The target was a DUF4274 domain-containing protein from Bacillales: MKKATKIINDRFPFVEEKLATNENLFLATEALDSLNDIEKVFLRLAWFFENPNTESFDLNTLYKSLNDDWLELALECVVLFFKEDTVLIQKPNFSVLREDDDYLNQNQFANYLSDQGLPYNRSKLNVYLNRGLIPEPDLKVANKSYWRLSAVKAFCDKEQLK

The starting design was a 70-residue minibinder: MIERRIFFFDISEEEIQFVLQILVALFKSGKERGSKRDEKELEEISEEFSFFIDLIEIFLERRREKREEQ

Backbone model:
């Protein structure tokens, strides 16, 4: 069993047996018949973790179906599954910003510099970022870099003194 | 290795629903393009997953903090 599935089975010990006895592509409705609504959600979630190539589970319904501690447990399992049990997530280092913060994306950063008369375009900014010649992003969102406006201005001022 | 800091106040119910929708879309995209994509594209998908996973973790931490205050 995957790590996320073990967490579910620790709370719902019937899960391991029901997963092992199900021979269908999808989880059989008979496996659900004896279960309450909470138990059904977690069995379906465990089935998804063990058979992620099927698209039979809609993660969006977790929030609609679960409340309070059950929702928290389910989301913790989802986090664990994507972090530890898949090959899609490596070792993320990562910041998330407030909605009201003044941040520039990489295009806006380059445009700011160009508007101030510096010979920077997206390609040059990419090269400088990769070489460590511009400030590190204050935030990355979906592999996109963001800088605080104050950091962009400070860099611009330093470059203009050259 | 780059360390980054996260600044949150609160994540709303609508924002978590949106995060879950994005995670499903990214997971499907990664599956469809898995071993056939180059390493840079897989890194980008992985970083997108990481961002939205961190949003869920912060949502969970905020809910635990609110319970402890009561």
């Amino acid at each position: 069993m995957k790590k996320a599935t073990k967490i579910i089975n620790d709370r719902f010990p019937f899960v391991e047996e029901k997963l092992a006895t199900n021979e269908n592509l999808f989880l059989a409705t008979e496996a659900l018949d004896s279960l309450n609504d909470i138990e059904k959600v977690f069995l379906r979630l465990a089935w998804f973790f063990e058979n992620p190539n099927t698209e039979s589970f809609d993660l969006n319904t977790l929030y609609k179906s679960l409340n309070d501690d059950w929702l928290e447990l389910a989301l913790e399992c989802v986090v664990l599954f994507f972090k530890e049990d898949t090959v899609l997530i490596q070792k993320p280092n990562f910041s998330v910003l407030r909605e009201d913060d003044d941040y520039l994306n990489q295009n806006q950063f380059a445009n700011y510099l160009s508007d101030q008369g510096l010979p920077y375009n997206r390609s040059k900014l990419n090269v400088y970022l990769n070489r460590g010649l511009i400030p590190e992003p204050d935030l990355k969102v979906a592999n996109k870099s963001y800088w605080r406006l104050s950091a962009v201005k400070a860099f611009c001022d330093k470059e203009q003194l050259k | 290795m780059i360390e980054r800091r996260i600044f949150f106040f609160d994540i709303s119910e609508e924002e978590i629903q949106f995060v879950l929708q994005i995670l499903v879309a990214l997971f499907k995209s990664g599956k469809e393009r898995g071993s056939k994509r180059d390493e840079k594209e897989l890194e980008e998908i992985s970083e997108e997953f990481s961002f939205f996973i961190d949003l869920i973790e912060i949502f969970l931490e905020r809910r635990r903090e609110k319970r402890e205050e009561q």

The binder's two helices lay across a largely hydrophobic target surface, including L59, Y63, L75, V79 and F82, bordered by acidic D68, D69, E72 and E76. All structures and outcomes here are model predictions, and experiments might disagree.

Each round edited the incumbent, the best design so far. Edited positions belong to the binder, and the residues they touch belong to the target.

## Round 1

The edits were Q to L at position 21, E to D at 57 and R to E at 67. Q21 had touched N60, while E57 formed a salt bridge with K83, and R67 with D69 and E72.

Grafting these onto the starting design loosened its predicted grip. No reliable pose emerged, but a shortened acid and a reversed charge plausibly disrupted the bridges.

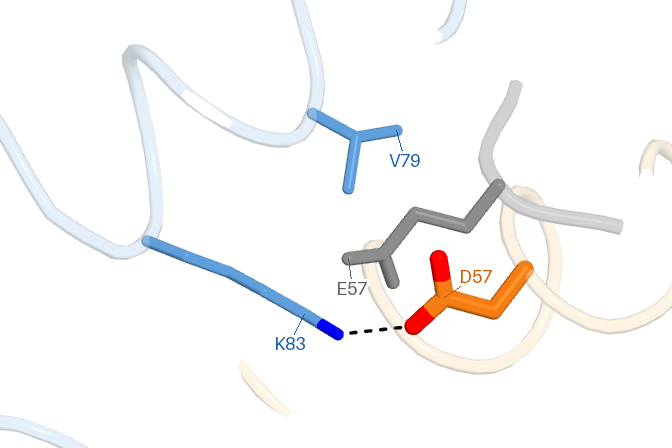
E to D at 57 near target V79 and K83, with the old side chain gray, the new orange and target residues blue. Only one of the repeated predictions is pictured each time, with dashes for its possible hydrogen bonds; the text counts only contacts that most of the models share.

## Round 2

F became I at position 9, S became R at 46 and F became V at 49. F9 had touched R98, S46 had hydrogen-bonded to the L88 and Q90 backbone, and F49 had contacted F82, L88 and I89.

The edits made predicted binding essentially no different, so the incumbent stayed. In a shifted pose, I9 had no steady partner, R46 touched L88 and V49 kept only F82. Why these losses cost so little was unclear.

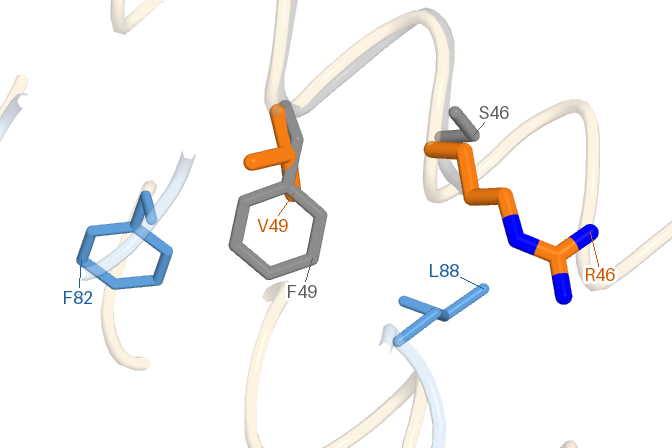
S to R at 46 and F to V at 49 near target F82 and L88.

## Round 3

This round changed E to R at position 13, Q to H at 17 and I to Q at 22. E13 and Q17 had rested against Y63; I22 had no steady contact.

The edits greatly boosted predicted affinity, and all were carried forward. The pose shifted, and R13 bridged to D68, hydrogen-bonded to the Y63 and L66 backbone, and lay against Y63 and L71. H17 touched N60 and hydrogen-bonded to Y63, while Q22 grazed A142. A positive charge beside the acidic border probably helped, though it was not tested alone.

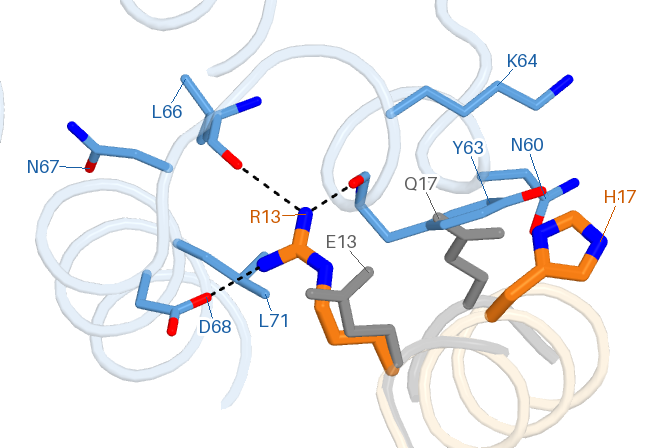
E to R at 13 and Q to H at 17 near target N60, Y63, L66, D68 and L71.

## Round 4

The edits were V to F at position 24, S to R at 46, F to I at 49 and F to Y at 59. V24 had touched L59, S46 had bonded to Q90, F49 had met F82, L88 and I89, and F59 had touched L75.

In a word, the prediction was better, and this became the incumbent. F24 reached F48, L59, V78 and F82, suggesting that the ring filled hydrophobic space valine left empty. R46 bonded to the L88 backbone, I49 kept I89 and Y59 kept L75.

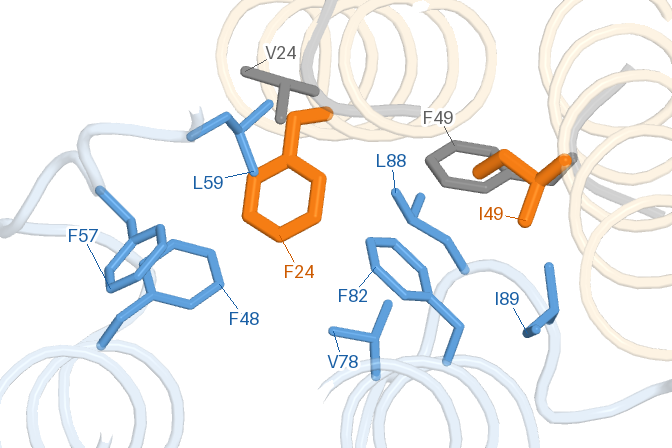
V to F at 24 and F to I at 49 among target F48, L59, V78, F82 and I89.

## Round 5

R became P at position 5 and E at both 13 and 64. R13 had bridged to D68, whereas R5 only grazed D102 and R64 only grazed E76.

These edits loosened the modelled grip and were dropped. The pose shifted, P5 and E64 had no steady partners, and E13 sat near D68, where like charges probably repelled.

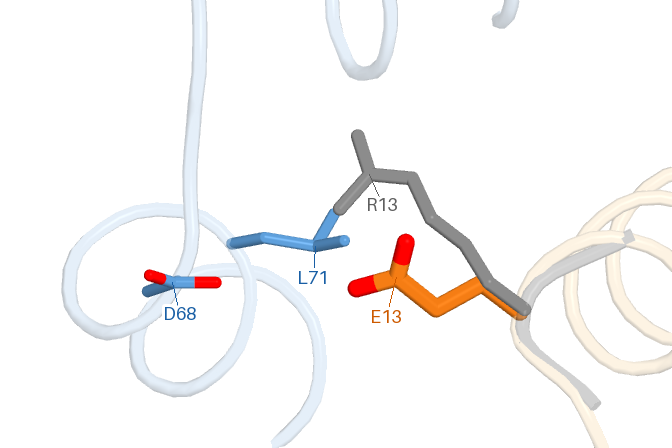
R to E at 13 near target D68 and L71.

## Round 6

The edits were R to E at position 13, L to R at 23 and E to K at 57. R13 had paired with D68, L23 had rested on F82 and E57 had paired with K83.

They made predicted binding far weaker, with no dependable pose. Reversing both charges while putting arginine against a hydrophobic ring offered several possible causes.

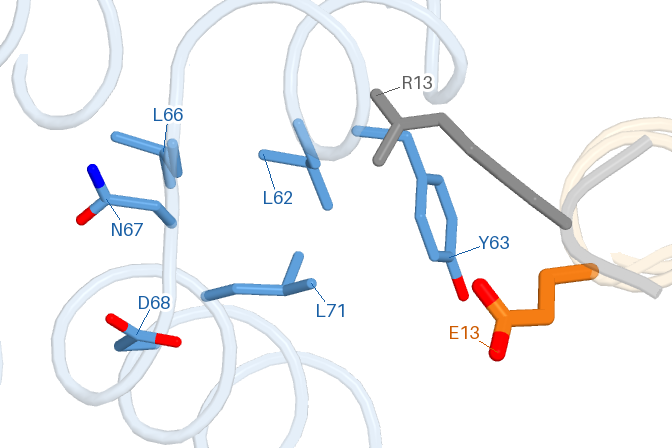
R to E at 13 near target Y63, L66, D68 and L71.

## Round 7

F became S at position 8, D became R at 54 and Y became L at 59. F8 had contacted D102, L104 and, through its backbone, Q108. D54 had hydrogen-bonded to S95, and Y59 had touched L75.

The edits compromised predicted affinity and were discarded. The pose shifted and none of the replacements held a steady contact, so lost aromatic packing and the missing hydrogen bond may both have mattered.

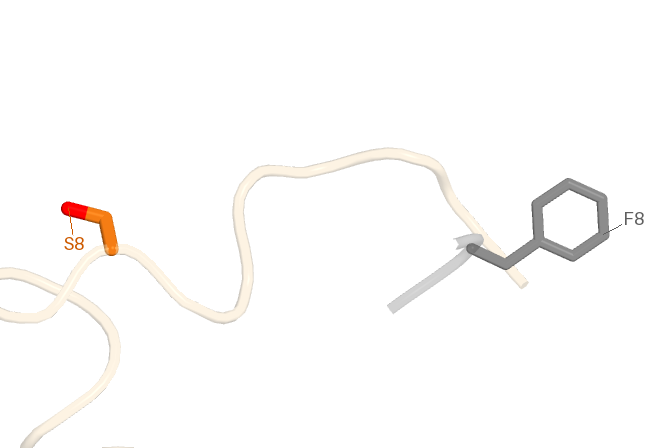
F to S at 8, with no target residue close enough to draw.

## Round 8

This round changed R to V at position 13, I to W at 16, L to P at 20 and R to E at 37. R13 had gripped the Y63 to L71 region, I16 and L20 had shared L75, and L20 also touched L59. R37 had no steady partner.

The computed verdict was much worse. In a shifted pose, V13 kept only Y63, W16 met L59, P20 met F82 and E37 remained unengaged. Proline probably strained the first helix, compounding the lost salt bridge.

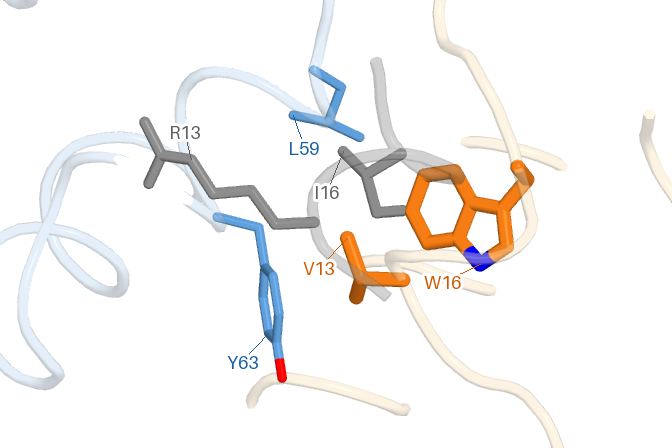
R to V at 13 and I to W at 16 near target L59 and Y63.

## Round 9

The edits were R to M at position 13, K to D at 31 and I to F at 53. R13 had bridged to D68, K31 had bonded to the P52 backbone, and I53 had sat against V79, F82 and K83.

Adding them sharply loosened the predicted grip. M13 kept Y63 and L71 but lost the polar bonds, suggesting that packing alone was insufficient. D31 merely brushed L88. F53 kept the same partners, though its bulk may have pushed binder F27 and R46 off target L88.

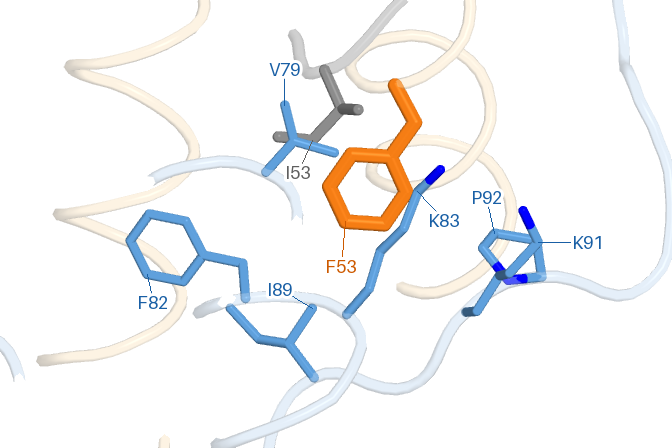
I to F at 53 near target V79, F82, K83 and I89.

## Round 10

G became V at position 30, I became V at 53 and L became I at 60. G30 had grazed L88, I53 had touched V79, F82 and K83, and L60 had touched E72, L75 and E76.

Together they made predicted binding stronger, giving a new incumbent. V30 and I60 kept the same partners, while V53 added I89. Binder R5, S50 and L55 gained target D100, I89 and L97, respectively. The smaller valine perhaps let the second helix settle closer.

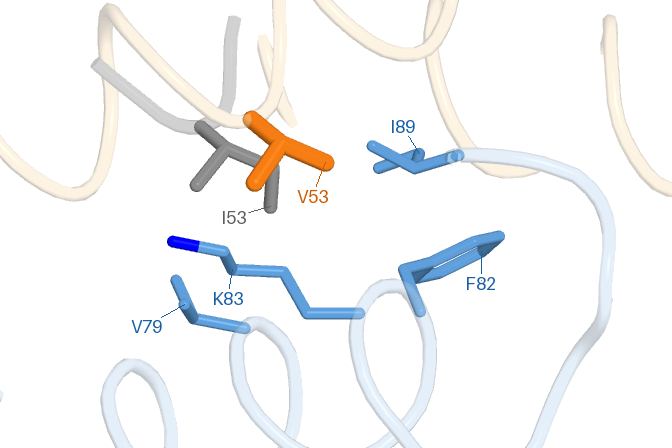
I to V at 53 near target V79, F82, K83 and I89.

## Round 11

The edits were E to D at position 15, I to S at 16 and S to A at 50. E15 had engaged V141, K144 and Y146, I16 had touched L75, and S50 had touched I89.

They largely spared predicted affinity, and the incumbent stayed. D15 retained the K144 salt bridge and A50 retained I89. S16 hydrogen-bonded to Y63, possibly offsetting the lost packing.

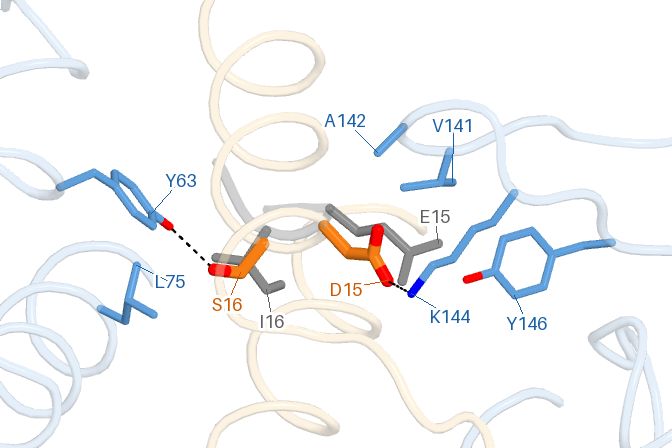
E to D at 15 and I to S at 16 near target Y63, L75, K144 and Y146.

## Round 12

This round changed E to K at position 43, V to A at 53, I to L at 60 and R to M at 63. E43 had bridged to K91, and R63 to D69 and E72. V53 had contacted V79, F82, K83 and I89, and I60 had met E72, L75 and E76.

The prediction, in short, was far worse. K43 lost its partner, A53 kept only K83 and M63 merely rested on E72. Since L60 preserved its contacts, lost bridges and an undersized alanine were the likelier causes.

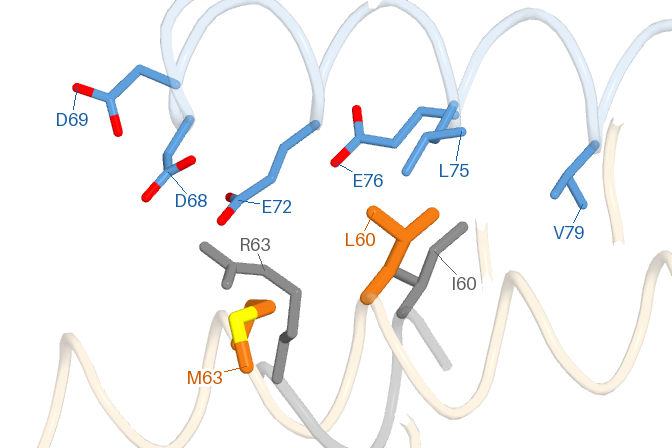
I to L at 60 and R to M at 63 near target D69, E72, L75 and E76.

## Round 13

D became Q at position 10, R became H at 13, E became Y at 15 and F became H at 24. D10 had grazed Y146, R13 and E15 had bridged to D68 and K144, and F24 had nestled among F48, L59 and V78.

These edits loosened the expected grip. The pose shifted: Q10 lost contact, H13 kept only Y63, Y15 moved to D102 and Y103, and H24 met D58 and L59. Both bridges vanished, and histidine was probably too polar for the hydrophobic pocket.

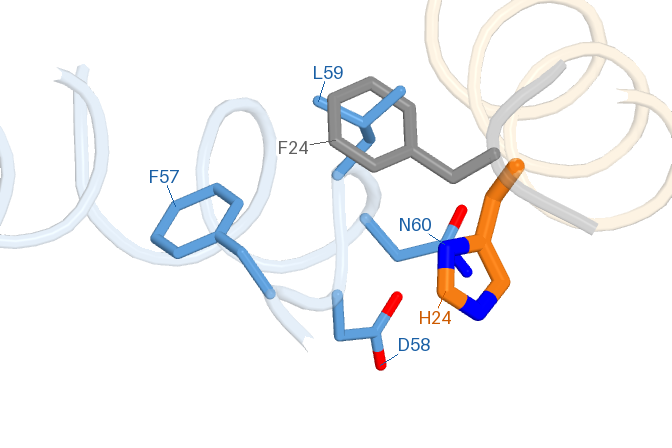
F to H at 24 near target F57, D58, L59 and N60.

## Round 14

The edits were F to S at position 9, D to W at 54, I to Y at 56 and E to D at 61. F9 had contacted Y103, L139 and Y146, D54 had bonded to S95, I56 had touched L75 and V79, and E61 had bridged to R98.

They made modelled binding much weaker. S9 only brushed Q108 and D61 lost its bridge. W54 found Y103 and Y56 added E76, but that extra bulk apparently could not compensate.

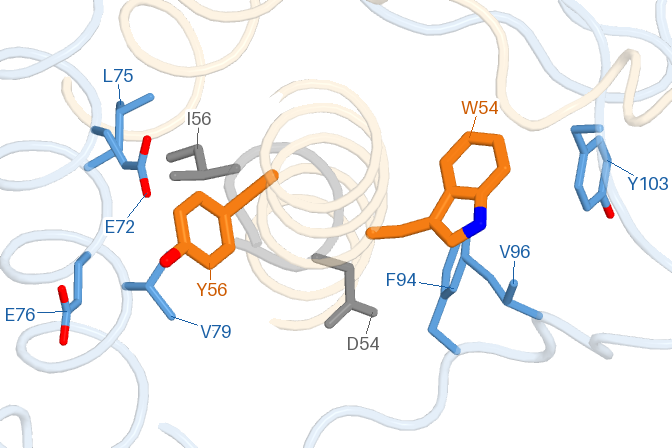
D to W at 54 and I to Y at 56 near target L75, E76, V79 and Y103.

## Round 15

I became L at position 6, F became S at 8, F became I at 24 and L became A at 55. I6 had grazed D102, F8 had touched D102 and L104, F24 had met F48, L59 and V78, and L55 had touched L97.

The edits severely compromised predicted affinity. L6 grazed Q108, S8 and A55 lost contact, and I24 hardly reached F48 and L59. Shrinking several hydrophobic side chains likely left gaps.

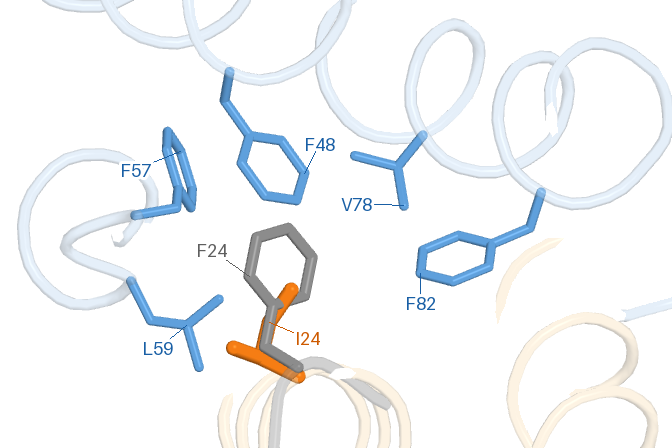
F to I at 24 near target F48, L59, V78 and F82.

## Round 16

The edits were F to M at position 24, F to H at 51 and L to I at 55. F24 had contacted F48, L59 and V78, F51 had touched L97 and L139, and L55 had shared L97.

In a word, the computed result was worse. M24 lost V78, and neither H51 nor I55 held a steady contact. Shape, as well as hydrophobicity, seemed to matter.

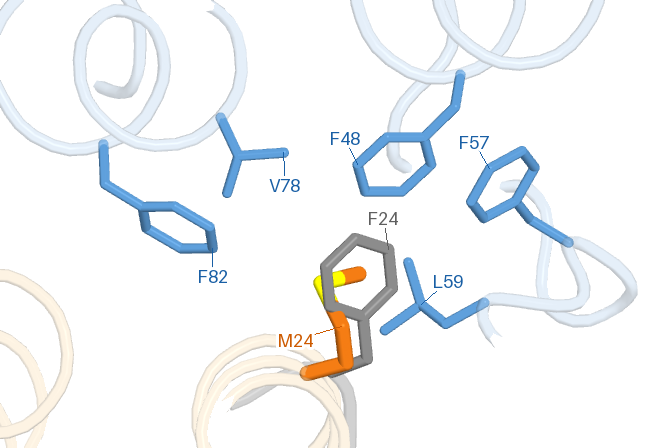
F to M at 24 near target F48, L59, V78 and F82.

## What the predictions favored

The overall best design combined the edits of rounds 3, 4 and 10, and was predicted to bind far better than the start: MIERRIFFFDISREEIHFVLQQLFALFKSVKERGSKRDEKELEEIREEISFFVDLIEIYIERRREKREEQ

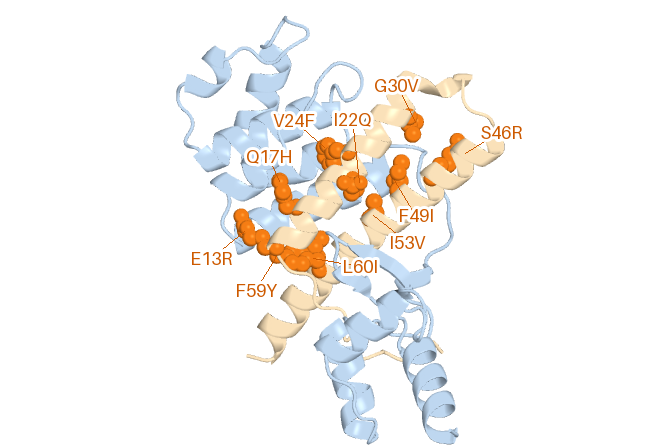
The final complex, with the target pale blue, the binder pale orange and side chains differing from the start as orange spheres.

Because edits came in groups, preferences at single positions remained inferences. On the first helix, the predictions favored arginine at binder position 13, reaching target D68 and nearby backbone, and phenylalanine at 24, filling the pocket of target F48, L59 and V78. Binder L20, L23 and F27 extended that hydrophobic face. On the second helix, they favored a compact valine at 53 and hydrophobic F51 and L55 against target L97. The binder's loop rings, F8 and F9, covered target L104, Y103 and Y146.

Around this core, the predictions favored complementary charges: binder acids at 15, 43, 57 and 61 facing target K144, K91, K83 and R98, and arginines at 63 and 67 facing the acidic border. They disfavored designs that reversed those charges, shortened the acids at 57 or 61, put proline in the first helix, or traded contacting phenylalanines for smaller or more polar side chains.